The target is phospholipase D from Comamonadaceae.

Target sequence: MLLRTATTICVLATGLLVGAPAPAWVKEATVAARQALSTSQIQKAPATGTIEVGFSPNKGAEELVLKVLRSAQSEIKLMAYAFTSARVTKSLLEATHRGVRVSVLVDSKSASASKQTQAALSALSTAGAQVRTIDVFPIHHDKVIIIDNQHVQLGSYNYSTAAATKNSENVLVNWSNPSLAKIYEGHFVNNWALAQQFTGNY

Starting nanobody, numbered sequentially like the target: QVQLVESGGGLVQPGGSLRLSCAASGFNISDYLMNWYRQVPGQGLEWVTSIWNEDFIIYADSVKGRFTVSRDNPKSTVSLQMNSLKPEDTGVYYCMANHVKSPRDRHWGQGTQVTVSS

Predicted starting complex, target first:
Amino acid sequence: MLLRTATTICVLATGLLVGAPAPAWVKEATVAARQALSTSQIQKAPATGTIEVGFSPNKGAEELVLKVLRSAQSEIKLMAYAFTSARVTKSLLEATHRGVRVSVLVDSKSASASKQTQAALSALSTAGAQVRTIDVFPIHHDKVIIIDNQHVQLGSYNYSTAAATKNSENVLVNWSNPSLAKIYEGHFVNNWALAQQFTGNY
Amino acid sequence: QVQLVESGGGLVQPGGSLRLSCAASGFNISDYLMNWYRQVPGQGLEWVTSIWNEDFIIYADSVKGRFTVSRDNPKSTVSLQMNSLKPEDTGVYYCMANHVKSPRDRHWGQGTQVTVSS
Repeated sequence: MLLRTATTICVLATGLLVGAPAPAWVKEATVAARQALSTSQIQKAPATGTIEVGFSPNKGAEELVLKVLRSAQSEIKLMAYAFTSARVTKSLLEATHRGVRVSVLVDSKSASASKQTQAALSALSTAGAQVRTIDVFPIHHDKVIIIDNQHVQLGSYNYSTAAATKNSENVLVNWSNPSLAKIYEGHFVNNWALAQQFTGNY
Repeated sequence: QVQLVESGGGLVQPGGSLRLSCAASGFNISDYLMNWYRQVPGQGLEWVTSIWNEDFIIYADSVKGRFTVSRDNPKSTVSLQMNSLKPEDTGVYYCMANHVKSPRDRHWGQGTQVTVSS
């Protein structure tokens, strides 16, 4: 679609003045309109750092998730749908006890349907991790870990025992890619702002 | 009325074993995450283990493989079997219950002393 009606009428009335420069608001409106029409929502990061991959069942996926969590020195941001894994919870607790800032964001309906998820989130909250649940989407289906603003874990792996030992899953970690981590941090922060603090009221 | 009472502490030699018990009264432990903490001399409170059910049991690295936690919801009890005890396991052991739907709803026991010494 074109902004032909609003842009054409206002711009044409102003821009048809021969010899006069266009007003600043016309230039700003024109740039904004072109950006809105042509700007892709795809975000780009250079391909830097190292990539590791692991698979489920029992072919490195859980091992890689636990490896990236153990690497944390300052901060962990985690987005999840299913969050029932005792091993992942333990790794996050140990990080919290080391003084790492841990923030965990879980789908609200997934959390309310699972007492095991509630137990895991309660353990993390008690230890001093920041825990939120989000209900503004039909499903918060992310499976993302961002470590120290530089390492990113992606893939299909829910943080559950089934994801480790039963399901076909993939896990990718891009080590040392701050540009990619910044993009995913933006996604995390946007969703975090829409989330509610975990109080256990389900 | 709500109460957690630990028992089973004592003096034991290195390599020995103790079994701690935590008895709950005045509430239903089935909706609670059950925890053991310890106060080690000269240090802060240290998390030891948490148990929700048979599929959700977690241990601190310092005790994994030596300690086993269990719970009996009908009897409102939690147990901590401590094997291969070391002097660094010396401390006051606390049972703690926090409600899984309301984690600020927490109950602490009074503690039981465990001393591992030759």

Every structure and every effect on binding described here comes from computation, not from experiment.

With Val100Ile applied to the binder's CDR3, predicted binding is enhanced. Valine rests against the target's Gln118 and Ala119, and isoleucine keeps both contacts while also reaching Lys115. The extra carbon probably covers more of this helix without crowding it. This candidate becomes the current lead.

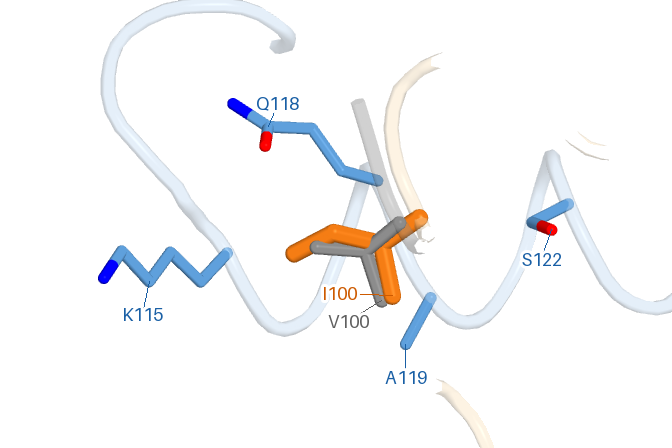
Val100Ile near target residues Lys115, Gln118, Ala119 and Ser122, with the old side chain in gray, the new one in orange and the target's residues in blue. Here and below, any dashes link polar atoms that lie close in one sampled model; the text goes by what most predictions agree on, which may be fewer bonds.

Consider Tyr32Asn in CDR1, which worsens modelled binding. Neither side chain touches the target consistently, yet the binder's His99 loses a backbone hydrogen bond to target Ser122, and its Pro103 leaves target Ser125. The aromatic ring may help hold CDR3 in shape, so Tyr32 stays.

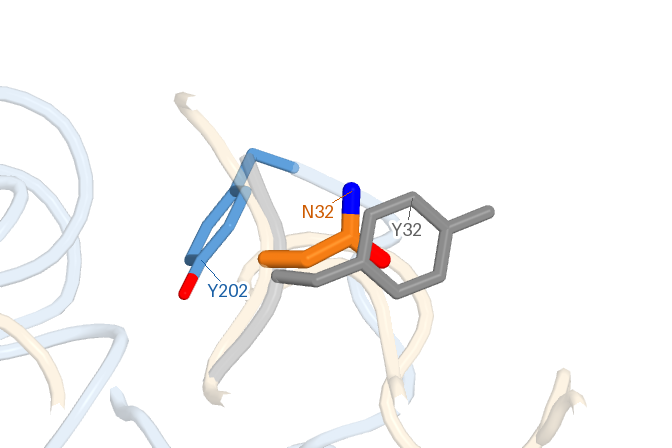
Tyr32Asn, shown with the target's Tyr202.

The next candidate carries Phe56Tyr + Tyr59Leu in CDR2, and its predicted affinity falls far below that of the current lead. Phe56 normally lies against the target's Ala86, Thr89, Gln116 and Ala120, while Tyr59 only grazes target Lys90. The candidate has no reliable docked position. An added hydroxyl could be awkward in that largely nonpolar patch, but the two edits cannot be judged separately.

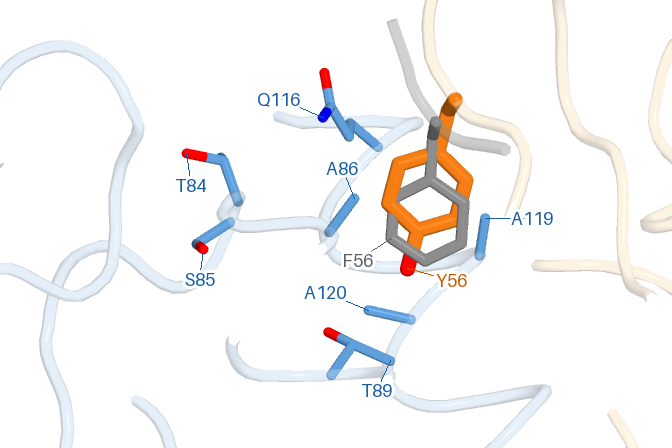
Phe56Tyr among the target's Ala86, Thr89, Gln116, Ala119 and Ala120.

Grafting Asp31Gly + Phe56Arg onto the current lead greatly loosens its predicted grip. The CDR1 edit removes a salt bridge to the target's Lys115, and the CDR2 edit puts a positive charge where a ring was packed between two target helices. Either could be costly, and with no dependable model of the complex, the new contacts are unknown.

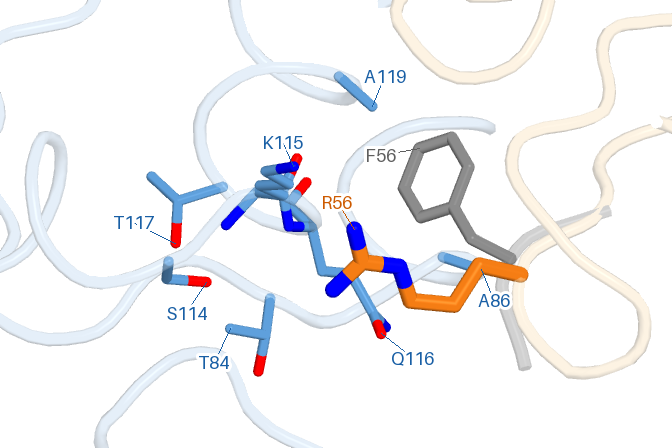
Phe56Arg laid onto the earlier design's pose, near the target's Thr84, Ala86, Lys115, Gln116 and Ala119.

With Asn98Tyr applied to CDR3, binding is expected to be sharply reduced. Asparagine forms hydrogen bonds with the target's Ser122 and Thr126, whereas the tyrosine candidate cannot be placed with confidence. A bulky ring is unlikely to reproduce the short polar links that an amide makes with two hydroxyls on one helix face. Asn98 is retained.

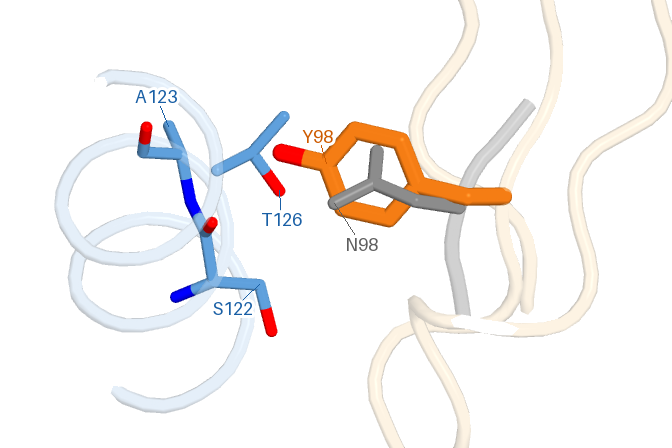
Asn98Tyr beside the target's Ser122, Ala123 and Thr126.

Consider Ser102Gly + Arg104Thr in CDR3, a pair that improves computed binding. Ser102 lies against the target's Tyr202, which glycine only brushes. Arg104 skims target Gln197 and Thr199, and threonine keeps just the light touch on Thr199. The new interaction appears elsewhere, as the binder's Asp105 gains a hydrogen bond to Tyr202. Smaller side chains may let the loop settle against the target's tail, though neither edit can take the credit alone. Both join Ile100 in the current lead.

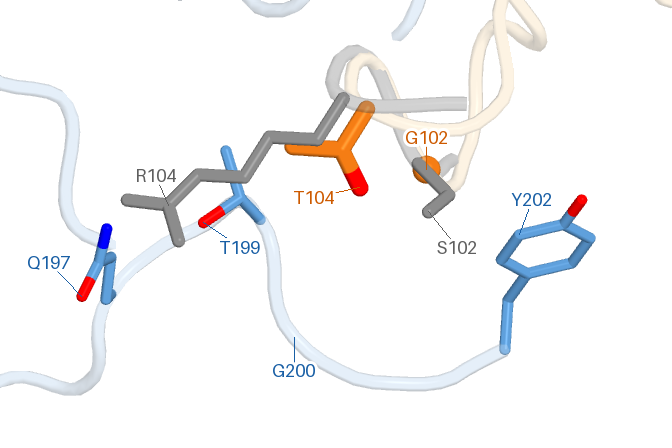
Ser102Gly + Arg104Thr near the target's Gln197, Thr199, Gly200 and Tyr202.

For the candidate bearing Trp52Phe + Lys101Arg, predicted affinity drops steeply. In CDR2, the smaller ring keeps the target's Lys115 and Ala119 but loses Gln116. In CDR3, arginine keeps target Gln118 but loses Tyr202, as do the binder's His99 and Asp105. A new contact between binder Phe56 and target Ala119 apparently cannot offset these losses. Substitutions that look conservative can still disturb two parts of an interface.

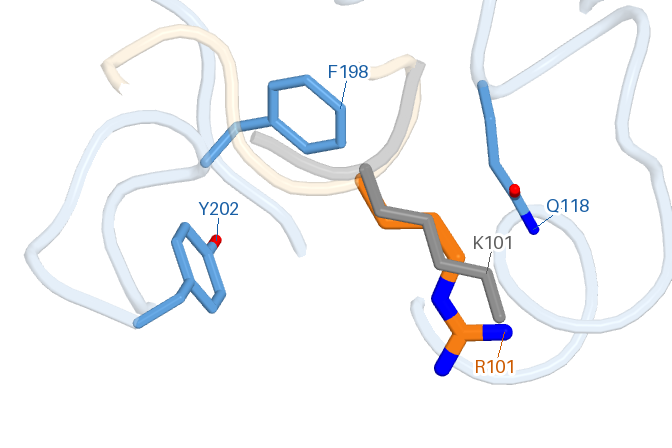
Lys101Arg with the target's Gln118, Phe198 and Tyr202.

Grafting Tyr59Trp + Pro103Leu onto the current lead weakens its modelled hold considerably. Tryptophan in CDR2 gives up a faint contact with the target's Lys90. In CDR3, proline nestles among target Ser122, Ser125, Phe198 and Thr199, but leucine meets only Thr199, and the binder's His99 and Asp105 release target Tyr202. Proline's compact, rigid ring plausibly both fills this spot and shapes the loop, although the Tyr59 edit may share the blame.

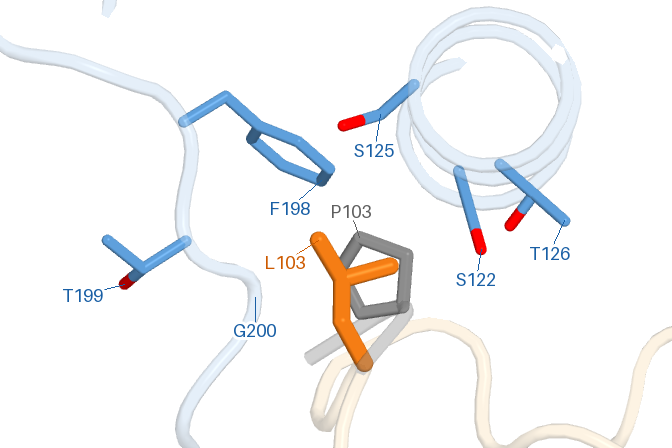
Pro103Leu among the target's Ser122, Ser125, Thr126, Phe198 and Thr199.

With Asp105Ser applied to CDR3, predicted binding is much weaker. Aspartate both leans on the target's Tyr202 and hydrogen-bonds to it, while serine makes no lasting contact. The binder's Pro103 also slips away from target Ser122 and Phe198. Serine is polar too, but it probably lacks the reach and hydrogen-bond accepting strength to secure this end of the loop.

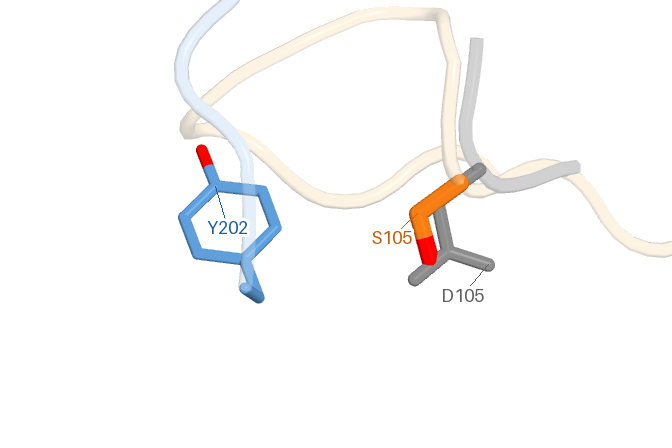
Asp105Ser next to the target's Tyr202.

Consider Gly102Arg, also in CDR3, which lowers expected affinity. Glycine just grazes the target's Tyr202, and arginine finds no steady partner despite its length. Meanwhile, the binder's His99 and Asp105 lose their contacts with that tyrosine. Glycine's value may lie in the room or backbone freedom it gives its neighbours, and it stays in the current lead.

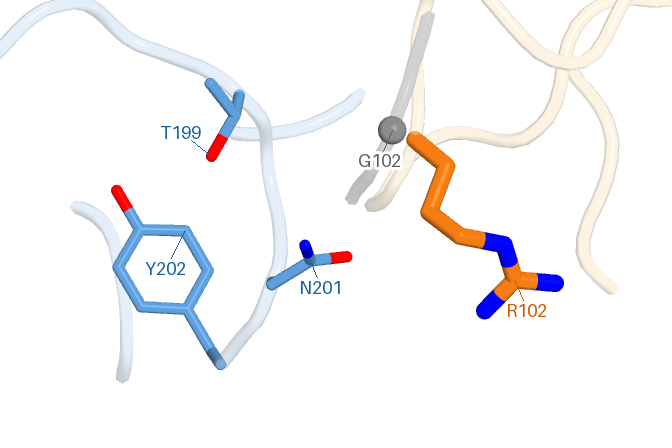
Gly102Arg near the target's Thr199, Asn201 and Tyr202.

Another candidate has Lys101Arg alone, and its computed affinity is below that of the current lead. Lysine lies along the target's Gln118 and Tyr202. Arginine still touches Tyr202 and makes hydrogen bonds to Gln118, along with backbone-mediated ones to Gly200 and Tyr202, but the binder's Pro103 loses target Ser122. These contacts do not readily explain the decline, a reminder that more hydrogen bonds need not mean a better fit. The loss is milder than with Trp52Phe included, which suggests that shrinking Trp52 has a cost of its own.

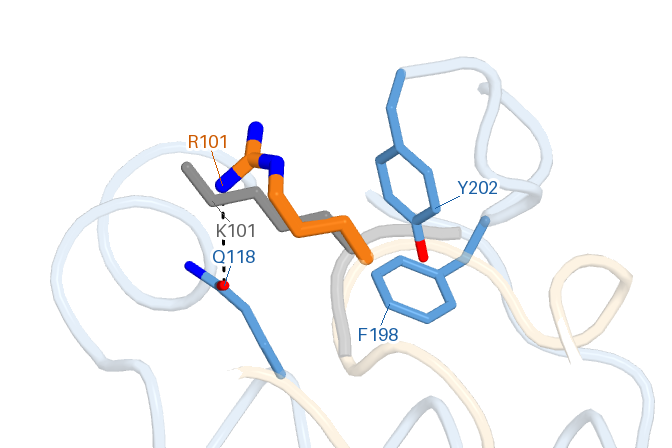
Lys101Arg on its own, with the target's Gln118, Phe198 and Tyr202.

Grafting Asn98Pro onto the current lead severely loosens its predicted grip. Proline has no side-chain group to bond with the target's Ser122 and Thr126, it constrains the CDR3 backbone, and no trustworthy binding arrangement emerges. Together with the tyrosine result, this points to a need for a small polar side chain at binder position 98.

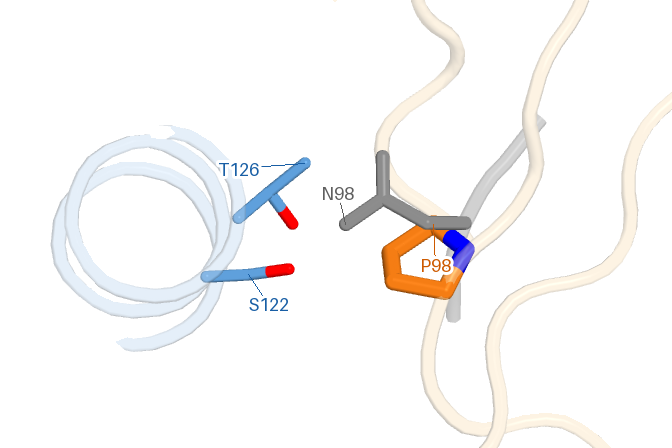
Asn98Pro beside the target's Ser122 and Thr126.

With His99Ser + Lys101Phe applied to CDR3, modelled binding is greatly reduced. Serine preserves the backbone hydrogen bond to the target's Ser122 but lacks histidine's contact with Tyr202. Phenylalanine trades target Gln118 and Tyr202 for Gly200. The binder's Asn98 shifts its bond to the backbone of Ser122, and Pro103 leaves target Ser122 and Phe198. Although binder Leu33 picks up target Ala119, the pair seems to unseat the loop.

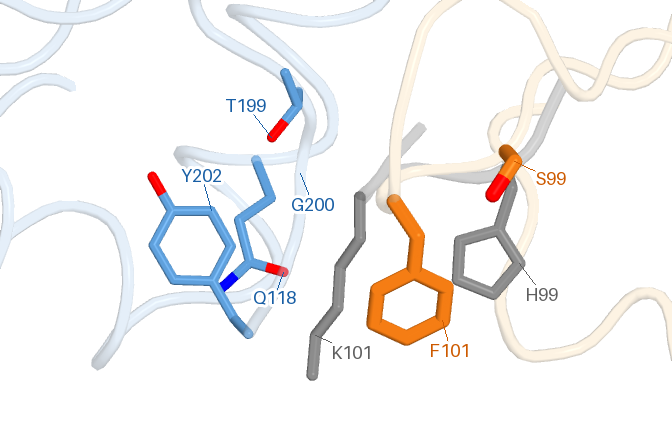
His99Ser + Lys101Phe near the target's Gln118, Thr199, Gly200 and Tyr202.

Consider His99Asn + Ile100Val, which markedly worsens predicted binding. Asparagine leaves the target's Tyr202 and only brushes Ser122. Valine takes over the backbone hydrogen bond to Ser122 but no longer reaches target Lys115. The binder's Asn98 and Pro103 also lose their interactions with Ser122, and Lys101 loses target Gln118. Valine was already the less favorable choice at position 100, and removing the histidine ring may compound the damage.

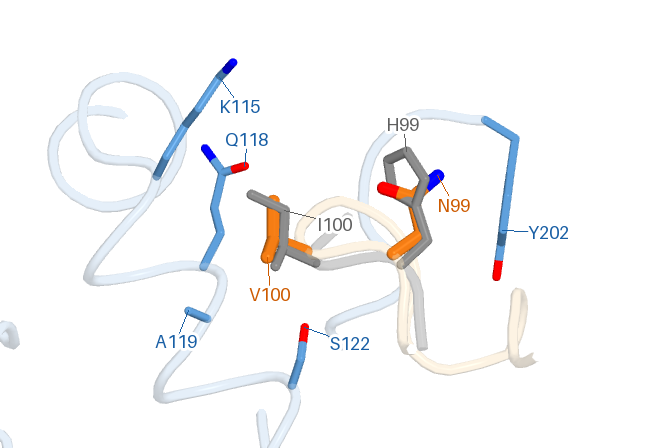
His99Asn + Ile100Val with the target's Lys115, Gln118, Ala119, Ser122 and Tyr202.

In the candidate with Phe56Pro + Arg106Ile, expected affinity is far lower than in the current lead. Proline removes the CDR2 ring that spans the target's Ala86, Thr89, Gln116 and Ala120, while the CDR3 arginine had only a marginal contact with target Thr126. The modelling settles on no convincing complex. Losing Phe56 is the likelier cause, but every replacement of it comes with a second edit, so this remains an inference.

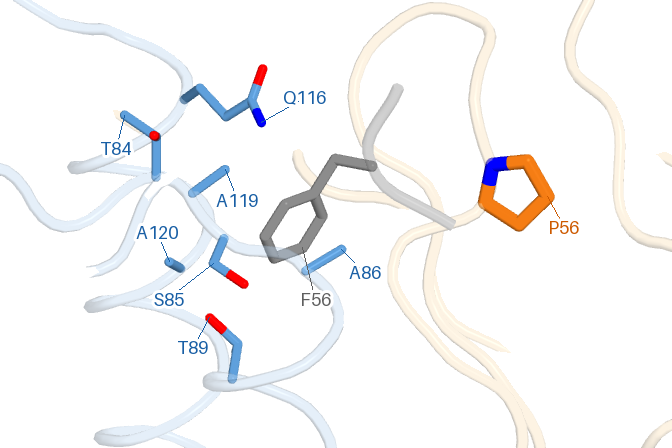
Phe56Pro laid onto the earlier design's pose, near the target's Ala86, Thr89, Gln116, Ala119 and Ala120.

Grafting Asp55Glu onto the current lead weakens its computed grip. Both acidic side chains make only glancing contact with the target's Ala86 and Gln116, but with glutamate, the binder's Ile58 no longer rests on Ala86. The charge is unchanged, so the added length may nudge CDR2 out of place. Asp55 is kept.

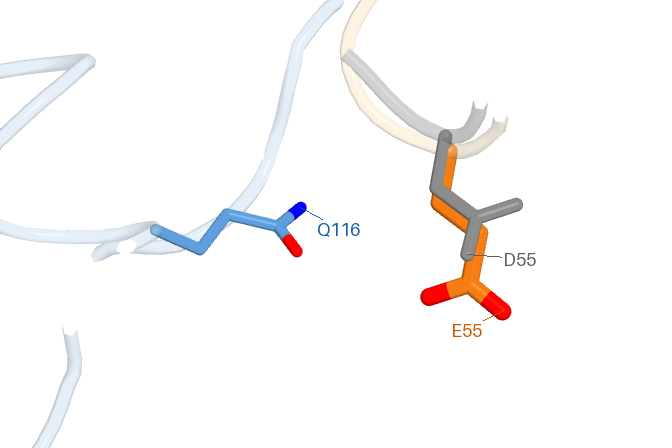
Asp55Glu next to the target's Gln116.

With Lys101Trp applied, binding is predicted to be much reduced. Tryptophan retains lysine's contacts with the target's Gln118 and Tyr202, adds Ser112 and Gly200, and forms a backbone-to-backbone hydrogen bond with Gly200. However, the binder's Asp105 loses its hydrogen bond to Tyr202. As with arginine, extra local contacts coincide with a loss elsewhere in CDR3, suggesting that slender, flexible lysine better accommodates the rest of the loop.

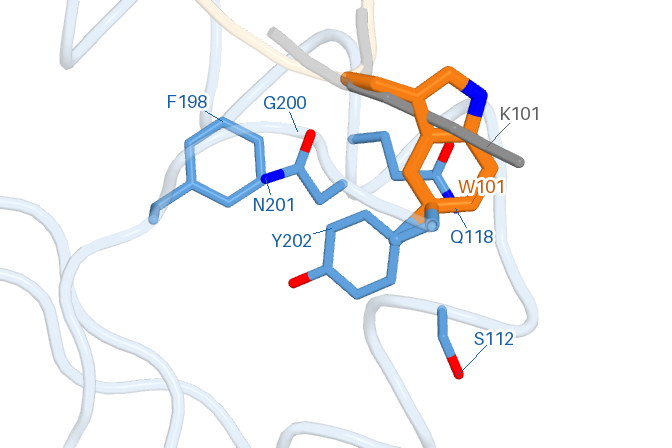
Lys101Trp among the target's Ser112, Gln118, Phe198, Gly200 and Tyr202.

Consider Trp52Phe + His99Asn, which brings a large fall in modelled affinity. Phenylalanine again misses the target's Gln116, and asparagine gives up both the contact with target Tyr202 and the backbone hydrogen bond to Ser122. The binder's Asn98 and Asp105 lose their hydrogen bonds to Ser122 and Tyr202 respectively, and Pro103 leaves target Ser125. Each edit repeats losses seen in an earlier pairing, though their shares of the decline remain unresolved.

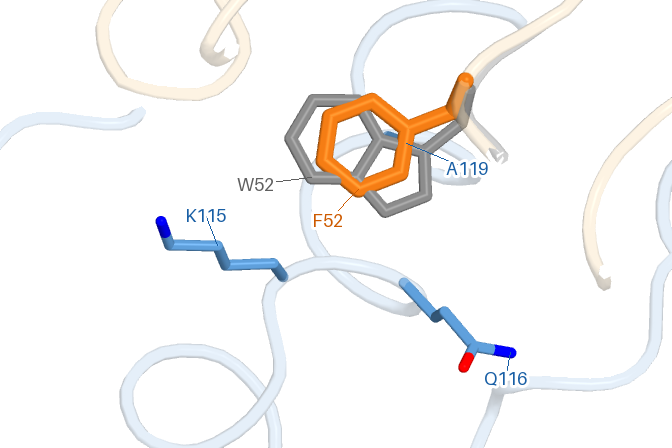
Trp52Phe with the target's Lys115, Gln116 and Ala119.

The best design overall carries Val100Ile + Ser102Gly + Arg104Thr. It is predicted to bind far better than the starting nanobody, with moderate confidence in the modelled interface.

Final sequence: QVQLVESGGGLVQPGGSLRLSCAASGFNISDYLMNWYRQVPGQGLEWVTSIWNEDFIIYADSVKGRFTVSRDNPKSTVSLQMNSLKPEDTGVYYCMANHIKGPTDRHWGQGTQVTVSS

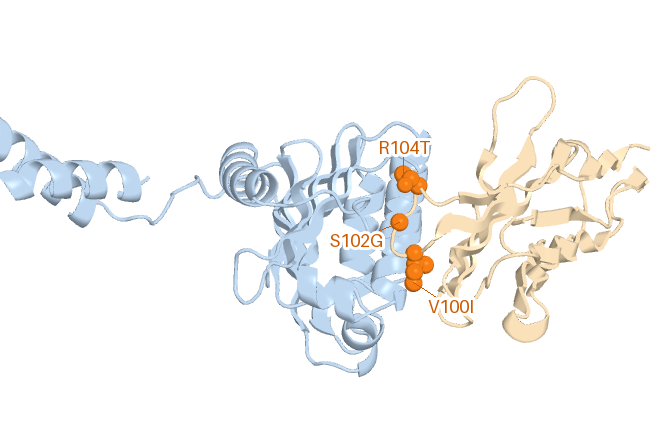
The whole final complex, with the target in pale blue, the binder in pale orange and the side chains that differ from the start as orange spheres.

Against this target, the predictions favor aromatic and aliphatic side chains across the helices. The binder's Trp52 covers target Lys115, Gln116 and Ala119, Phe56 bridges the patch from Ala86 to Ala120, and Ile100 outperforms valine by apparently reaching Lys115. Binder Leu33, Trp47 and Ile58 add packing, while Asp31 and Asp61 pair with target Lys115 and Lys90, although none of these five is tested alone.

In CDR3, the predictions favor a small polar Asn98 facing target Ser122 and Thr126, and a compact Pro103 between that helix and the target's tail. They also favor a ring at His99, a flexible Lys101 and an acidic Asp105 gathered around target Tyr202, with small residues at binder positions 102 and 104.

The changes to avoid, by these predictions, are tyrosine or proline at binder position 98, bulkier residues at 101 or 102, shortening Asp105, lengthening Asp55 and replacing the seemingly idle Tyr32 with asparagine. Paired edits also argue for leaving Trp52, Phe56, His99 and Pro103 intact. Above all, the models disfavor gaining contacts at one residue when its neighbours lose their hold on the target's Ser122 and Tyr202.